A lone tryptophan sits among the helices of the binding site on this target, a lysozyme inhibitor LprI family protein from Acinetobacter baumannii. The starting design, a 78-residue minibinder, laid its second helix across that site. All structures and binding effects here came from calculation rather than experiment.

Target sequence: MGIVSQNIDSPTNPVRFKLKEAQRAWIQYKEKDCQFQSSPVLKGSLYPFVHNACLVEKTENRIKELQDMQECRSGNEPGCL

Starting binder: EKLKEEIEKLKKKIEKLKKLVKSFEEFAGEKYGGSDDENVKIVIAILSFIQKLKILELKQQLILLEIEEEEEEEEEEQ

Backbone model:
Amino acid sequence: MGIVSQNIDSPTNPVRFKLKEAQRAWIQYKEKDCQFQSSPVLKGSLYPFVHNACLVEKTENRIKELQDMQECRSGNEPGCL
Amino acid sequence: EKLKEEIEKLKKKIEKLKKLVKSFEEFAGEKYGGSDDENVKIVIAILSFIQKLKILELKQQLILLEIEEEEEEEEEEQ
């Protein structure tokens, strides 16, 4: 891949990188937290139920957060990312 | 341009998965809809969560790509 000046973003436009880093951290958080939330049933037949339900809930919440960011951008409100 | 192709490809994948899940729900309803066995109900619920989770994961990826694509268009317009 060649080096192009547009591929080296200015300090005033790091939003793409920060969102990717936030998403990467969120993925780790959901996996660890749902492992924690399901630990009381780890050896039982309810583990897949509790673990997957936790992941569904967290993913639904994250989707809402991302959708709110999309709506904010579409409305051209100040302070939107 | 590759982001727009990825977005469209992901939309199609989501639609295919939704149709597959709907077919499973119809099949499971015909085969096990009258069951009073709690183990059967739990297994079906687990499968439903797994299927829903996969669709949600793809939707999340789609939203992230859409945000990235919108940012690229804004940079090009400036």

Mutations always refer to the binder, and each trial was made on the running best, initially the starting design.

## Trial 1: I50Y/I63L

Honestly, the I50Y/I63L mutant looked like a step backward in predicted binding. Position 50 only grazed target Asn52 with either side chain. Binder Leu63 kept target Leu66 and Gln67 and added Ile63, but contacts disappeared elsewhere, including binder Glu70's salt bridge to target Arg73. Those losses may have outweighed the gain.

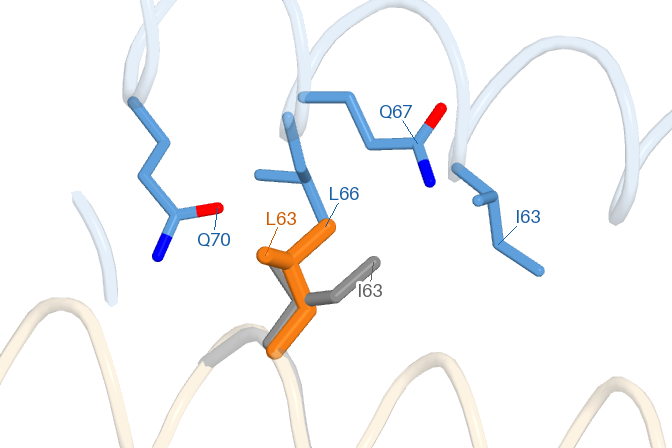
I63L, with the old side chain gray, the new one orange, and target Ile63, Leu66, Gln67 and Gln70 blue. The close-ups each come from a single predicted structure, whose polar contacts are dashed; some don't hold up in repeat predictions, and the text doesn't count them.

## Trial 2: I50L/E70S

The computed verdict on I50L/E70S was reduced binding. Binder Leu50 settled against target Asn52, while Ser70 replaced the salt bridge to target Arg73 with a hydrogen bond. Giving up the charge pairing possibly cost more than the packing returned.

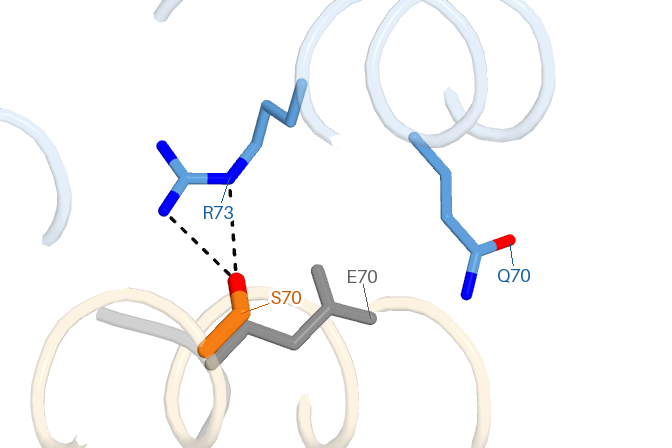
E70S beside target Gln70 and Arg73.

## Trial 3: Q60S/E70W

Set against the running best, Q60S/E70W was far inferior in modelled binding. Binder Gln60 had hydrogen-bonded to target Gln23 and rested against Trp26 and Ile63; the shorter serine scarcely reached the surface. Binder Trp70 lay against target Gln70 and Arg73 but could form no salt bridge. Either change could have contributed.

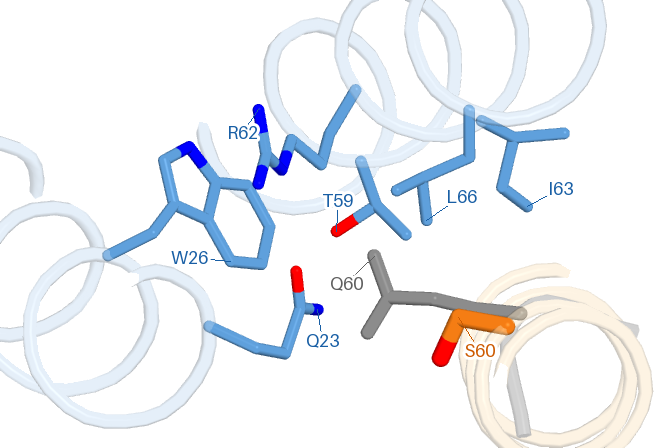
Q60S among target Gln23, Trp26, Ile63 and Leu66.

## Trial 4: I46Y/Q60L

For this binder, I46Y/Q60L was predicted to hinder binding. Binder Tyr46 met target Pro48 and Phe49, as isoleucine had. Leucine at 60 contacted target Trp26, Arg62 and Ile63, but its hydrocarbon side chain could not hydrogen-bond to Gln23, a plausible source of the decline.

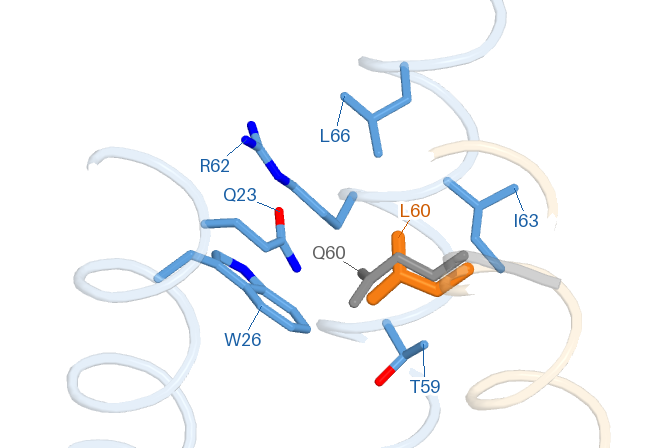
Q60L with target Gln23, Trp26, Arg62 and Ile63.

## Trial 5: I42L/E74K

The I42L/E74K mutant looked like an improvement in predicted binding. Binder Ile42 had touched only target Leu46; leucine, branching farther from the backbone, also reached Ser45 and Phe49. Binder Lys74 traded a salt bridge with target Arg73 for an encounter between like charges, so better packing seemed the likelier benefit, though neither mutation was tested alone. Both were carried forward.

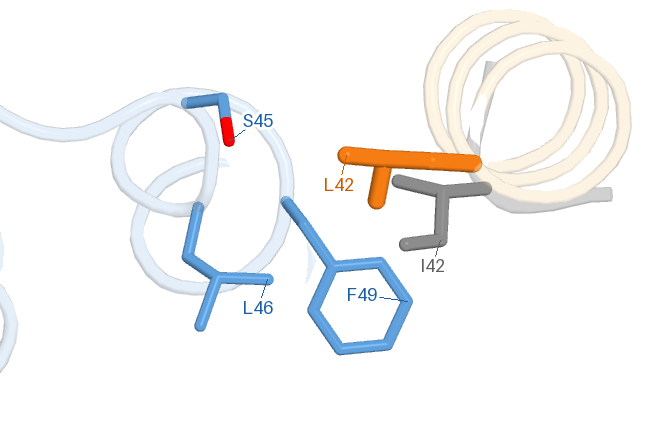
I42L beside target Ser45, Leu46 and Phe49.

## Trial 6: I50T/Q60D

The computed verdict on I50T/Q60D was sharply reduced binding. Binder Ile50 had only brushed target Asn52, whereas Gln60 had engaged target Gln23, Trp26 and Ile63. Short, charged aspartate might suit that partly hydrophobic spot poorly, but no reliable bound structure emerged to check this.

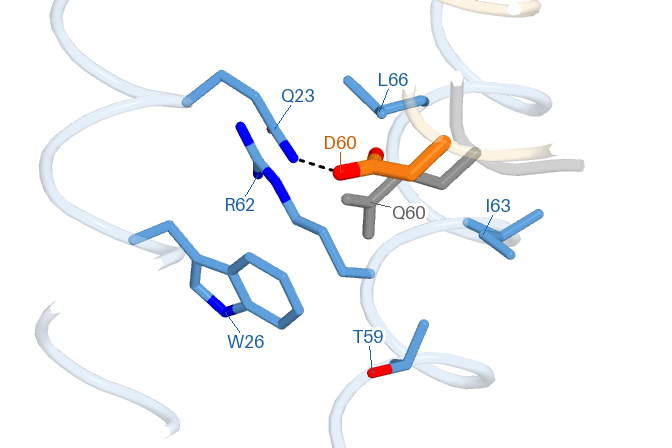
Q60D with target Gln23, Trp26 and Ile63.

## Trial 7: Q60E/I63P

Compared with the running best, Q60E/I63P was far inferior in predicted binding. Binder Glu60 preserved glutamine's contacts, while Pro63 kept target Leu66 and Gln70 but lost Gln67. That small change hardly explained the result. Proline lacks the backbone amide hydrogen a helix uses and may have destabilized it; partly burying glutamate's charge could also have been costly.

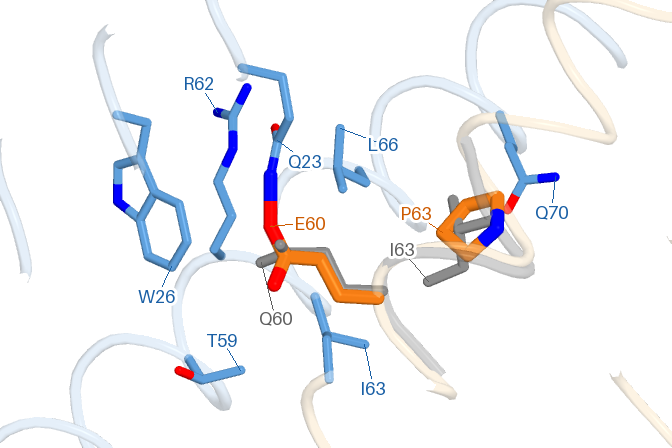
Q60E/I63P facing target Gln23, Trp26, Leu66 and Gln70.

## Trial 8: E57W/Q60A

E57W/Q60A greatly hindered modelled binding. Binder Glu57, previously just within reach of target Thr59, became a bulky ring, and alanine removed the amide that had bonded to target Gln23. The variant could not be placed with confidence, so crowding and lost bonding remained guesses.

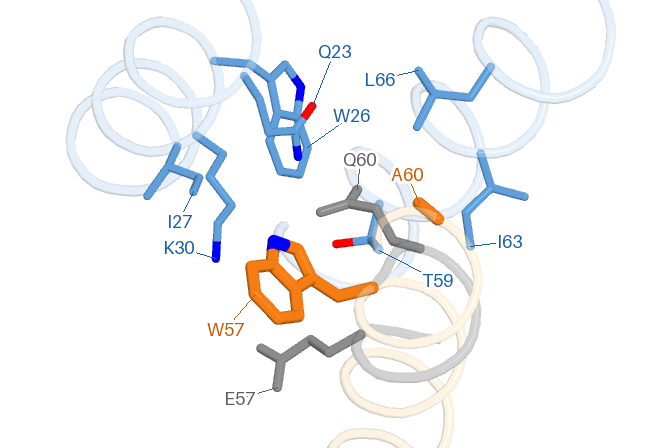
E57W/Q60A laid onto the earlier design's pose, near target Gln23, Trp26, Lys30 and Thr59.

## Trial 9: L64V/E66L

Honestly, L64V/E66L looked like a setback in the prediction. The smaller binder Val64 held target Leu19 and Gln23 but no longer reached Leu66. Leucine at binder position 66 gave up the hydrogen bond to target Gln70. Salt bridges from binder Glu70 and Glu75 also vanished, suggesting several accumulated losses.

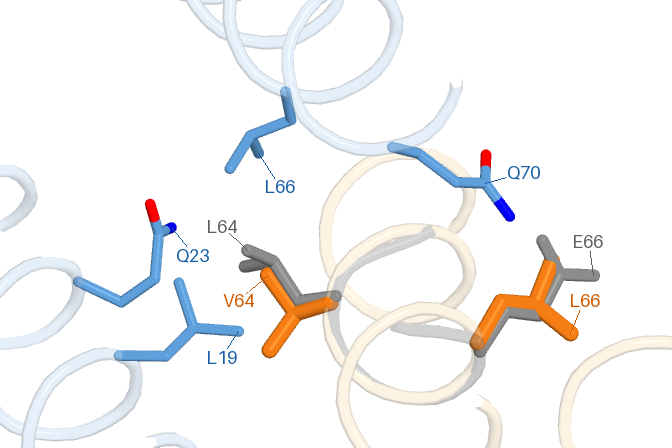
L64V/E66L near target Leu19, Gln23, Leu66 and Gln70, with the old binder laid onto the new pose.

## Trial 10: I46K/F49Y

The verdict on I46K/F49Y was much weaker predicted binding. Binder Lys46 still met target Pro48 and Phe49, but brought charge to a nonpolar patch. Binder Tyr49 kept target Phe49 and Ala53 while losing Asn52 and Val56, and binder Leu42 left target Ser45 and Leu46. This end of the helix apparently fitted less snugly.

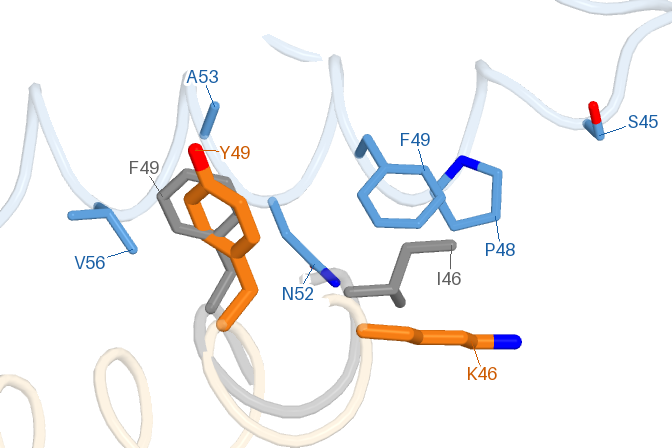
I46K/F49Y with target Pro48, Phe49, Asn52, Ala53 and Val56.

## Trial 11: F49L/E68D

Set against the running best, F49L/E68D proved superior in computed binding. Binder Leu49 retained target Phe49, Asn52 and Ala53, giving up Val56. Binder Glu68 had merely leaned on target Arg16, whereas the shorter aspartate formed a salt bridge with it. That pairing, leucine's fit, or both may have helped. Both mutations joined the running best.

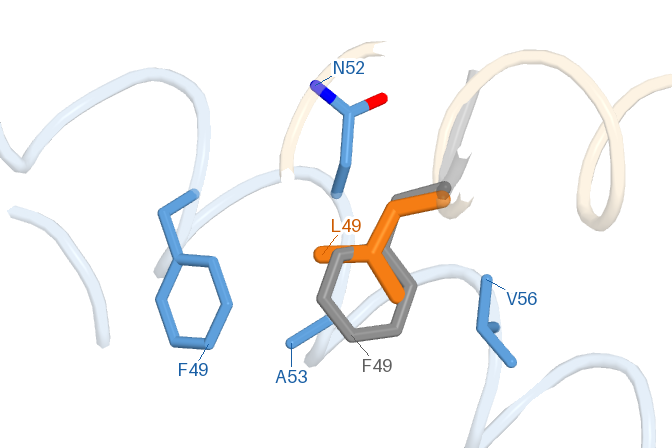
F49L among target Phe49, Asn52, Ala53 and Val56.

## Trial 12: I63L/I67L

For this binder, I63L/I67L was predicted to be binding-neutral. Binder Leu63 exchanged target Gln70 for Ile63. Binder Leu67 exchanged target Met69 for Arg73, adding a backbone hydrogen bond there. Swapping hydrophobic isomers seemed mainly to redistribute contacts, and the pair was not kept.

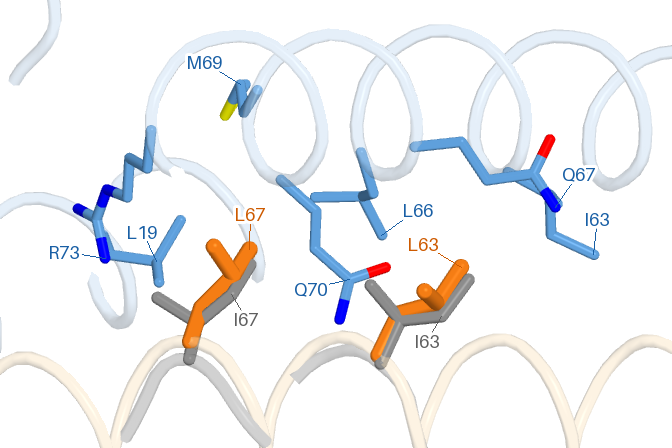
I63L/I67L against target Leu19, Ile63, Met69, Gln70 and Arg73.

## Trial 13: Q60T/I67Y

The Q60T/I67Y mutant looked like a wash in modelled binding. Binder Thr60 lost target Gln23 and Trp26, lying instead against Ile63 and Leu66. Binder Tyr67 kept target Leu19 and Met69 and traded Gln70 for Arg16 and Arg73. New packing at either position may have offset the missing hydrogen bond. The running best stood.

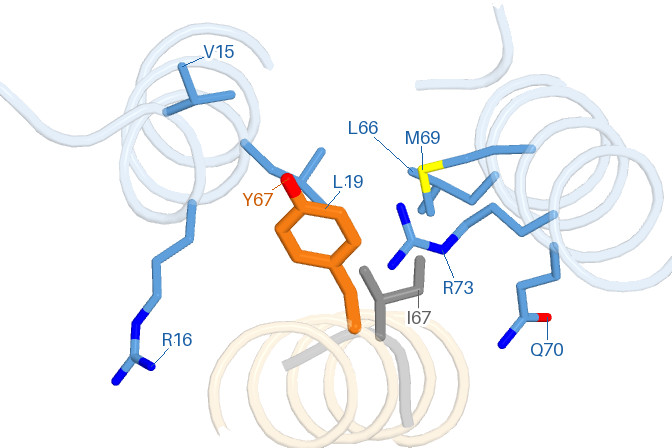
I67Y among target Arg16, Leu19, Met69 and Arg73.

## Trial 14: K52R/L53Q

The computed verdict on K52R/L53Q was essentially unchanged binding. Binder Arg52 preserved lysine's contact with target Val56 and salt bridge to Glu60. Binder Gln53 kept target Leu55 and Val56, adding hydrogen bonds to Thr59 and the Val56 backbone. These perhaps only repaid the cost of stripping water from the amide. Neither mutation was retained.

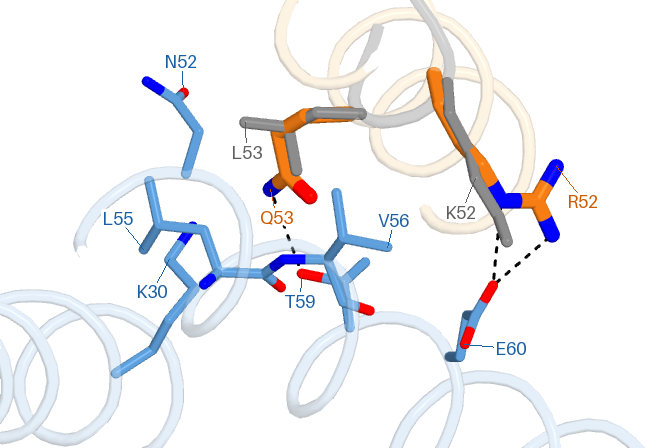
K52R/L53Q beside target Leu55, Val56, Thr59 and Glu60.

## Trial 15: I46L/E75Y

Against the running best, I46L/E75Y was inferior in predicted binding. Binder Tyr75 still touched target Asn13 but lost the hydrogen bond to it and the salt bridge to Arg16. Binder Leu46 kept isoleucine's partners, yet Leu42 slipped off target Ser45 and Leu46. Either end of the interface could have been responsible.

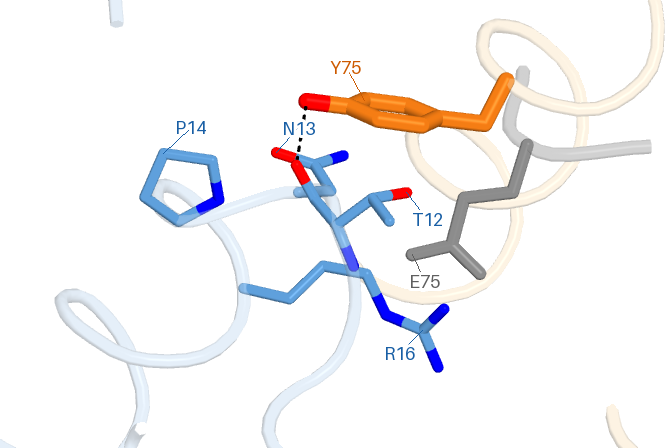
E75Y near target Asn13 and Arg16.

## Trial 16: I46E/L64Y

I46E/L64Y hindered computed binding. Binder Glu46 lost target Pro48, and binder Leu42 lost its packing. Binder Tyr64 kept target Leu19 and Gln23 but traded Leu66 for Lys20. A charge beside the hydrophobic patch may have loosened it, despite new contacts elsewhere.

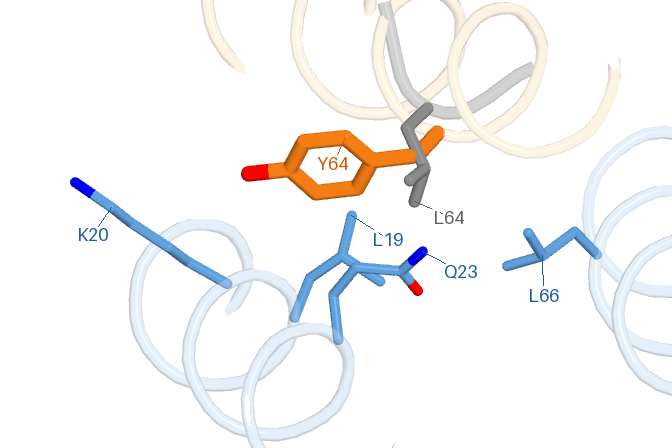
L64Y with target Leu19, Lys20, Gln23 and Leu66.

## Trial 17: L3T/I50V

Honestly, L3T/I50V looked like a wash in the prediction. Leu3, on the binder's first helix, had skimmed target Arg16, and threonine made no lasting contact. Binder Val50 grazed target Asn52 as isoleucine had. Both positions seemed peripheral, and neither change was kept.

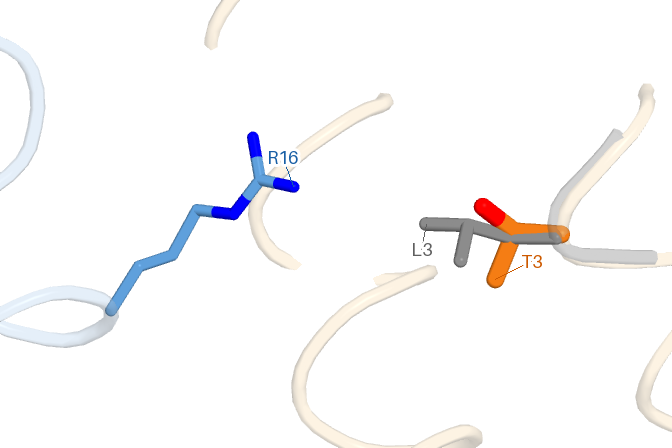
L3T and target Arg16.

## Trial 18: L3Y/L49A

The verdict on L3Y/L49A was about the same predicted binding. Binder Tyr3 gained a hydrogen bond to target Arg16, while the small Ala49 surrendered leucine's packing against target Phe49, Asn52 and Ala53. Gain and loss may have cancelled, or both may have mattered little. The running best was unchanged.

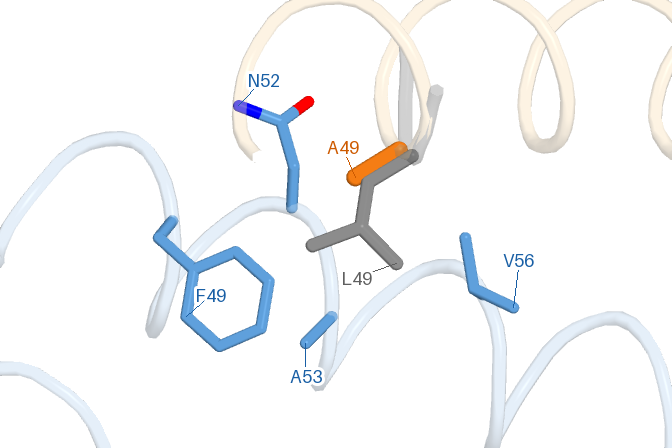
L49A beside target Phe49, Asn52, Ala53 and Val56.

The overall best was the design from trial 11, carrying I42L/F49L/E68D/E74K. It was predicted to bind far better than the start, with a confidently modelled interface.

Final binder: EKLKEEIEKLKKKIEKLKKLVKSFEEFAGEKYGGSDDENVKLVIAILSLIQKLKILELKQQLILLEIDEEEEEKEEEQ

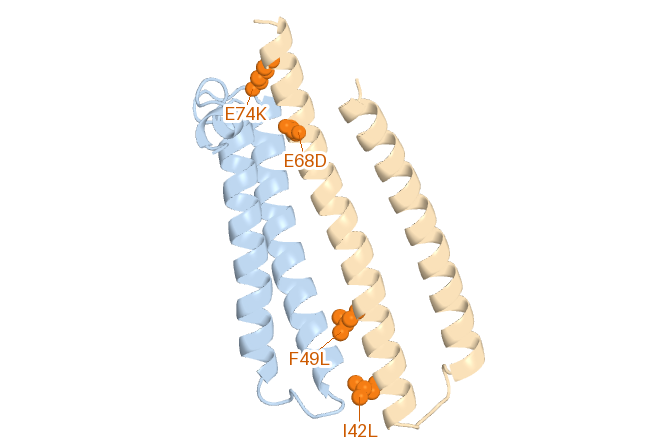
The final complex, with the target pale blue, the binder pale orange and the side chains of I42L/F49L/E68D/E74K as orange spheres.

For this target, the predictions favored a helix with a largely aliphatic face, although paired mutations left each position's role an inference. Binder Leu42, Ala45, Ile46 and Leu49 covered the patch around target Phe49. Binder Leu53 and Leu56 met target Val56, and binder Ile63, Leu64 and Ile67 covered the region around target Leu19 and Leu66. Between them, binder Gln60 supplied a neutral amide beside target Gln23 and Trp26; only threonine, accompanied by I67Y, replaced it without a predicted loss.

Along the edges, the predictions favored a positive side chain at binder position 52 for target Glu60, a hydrogen-bonding one at 66 for target Gln70, and acids at 68, 70, 71 and 75 for target Arg16 and Arg73. Position 74 did not need its acid. The predictions disfavored variants with charge at binder position 46, an acidic or very small residue at 60, proline at 63, or valine or tyrosine at 64.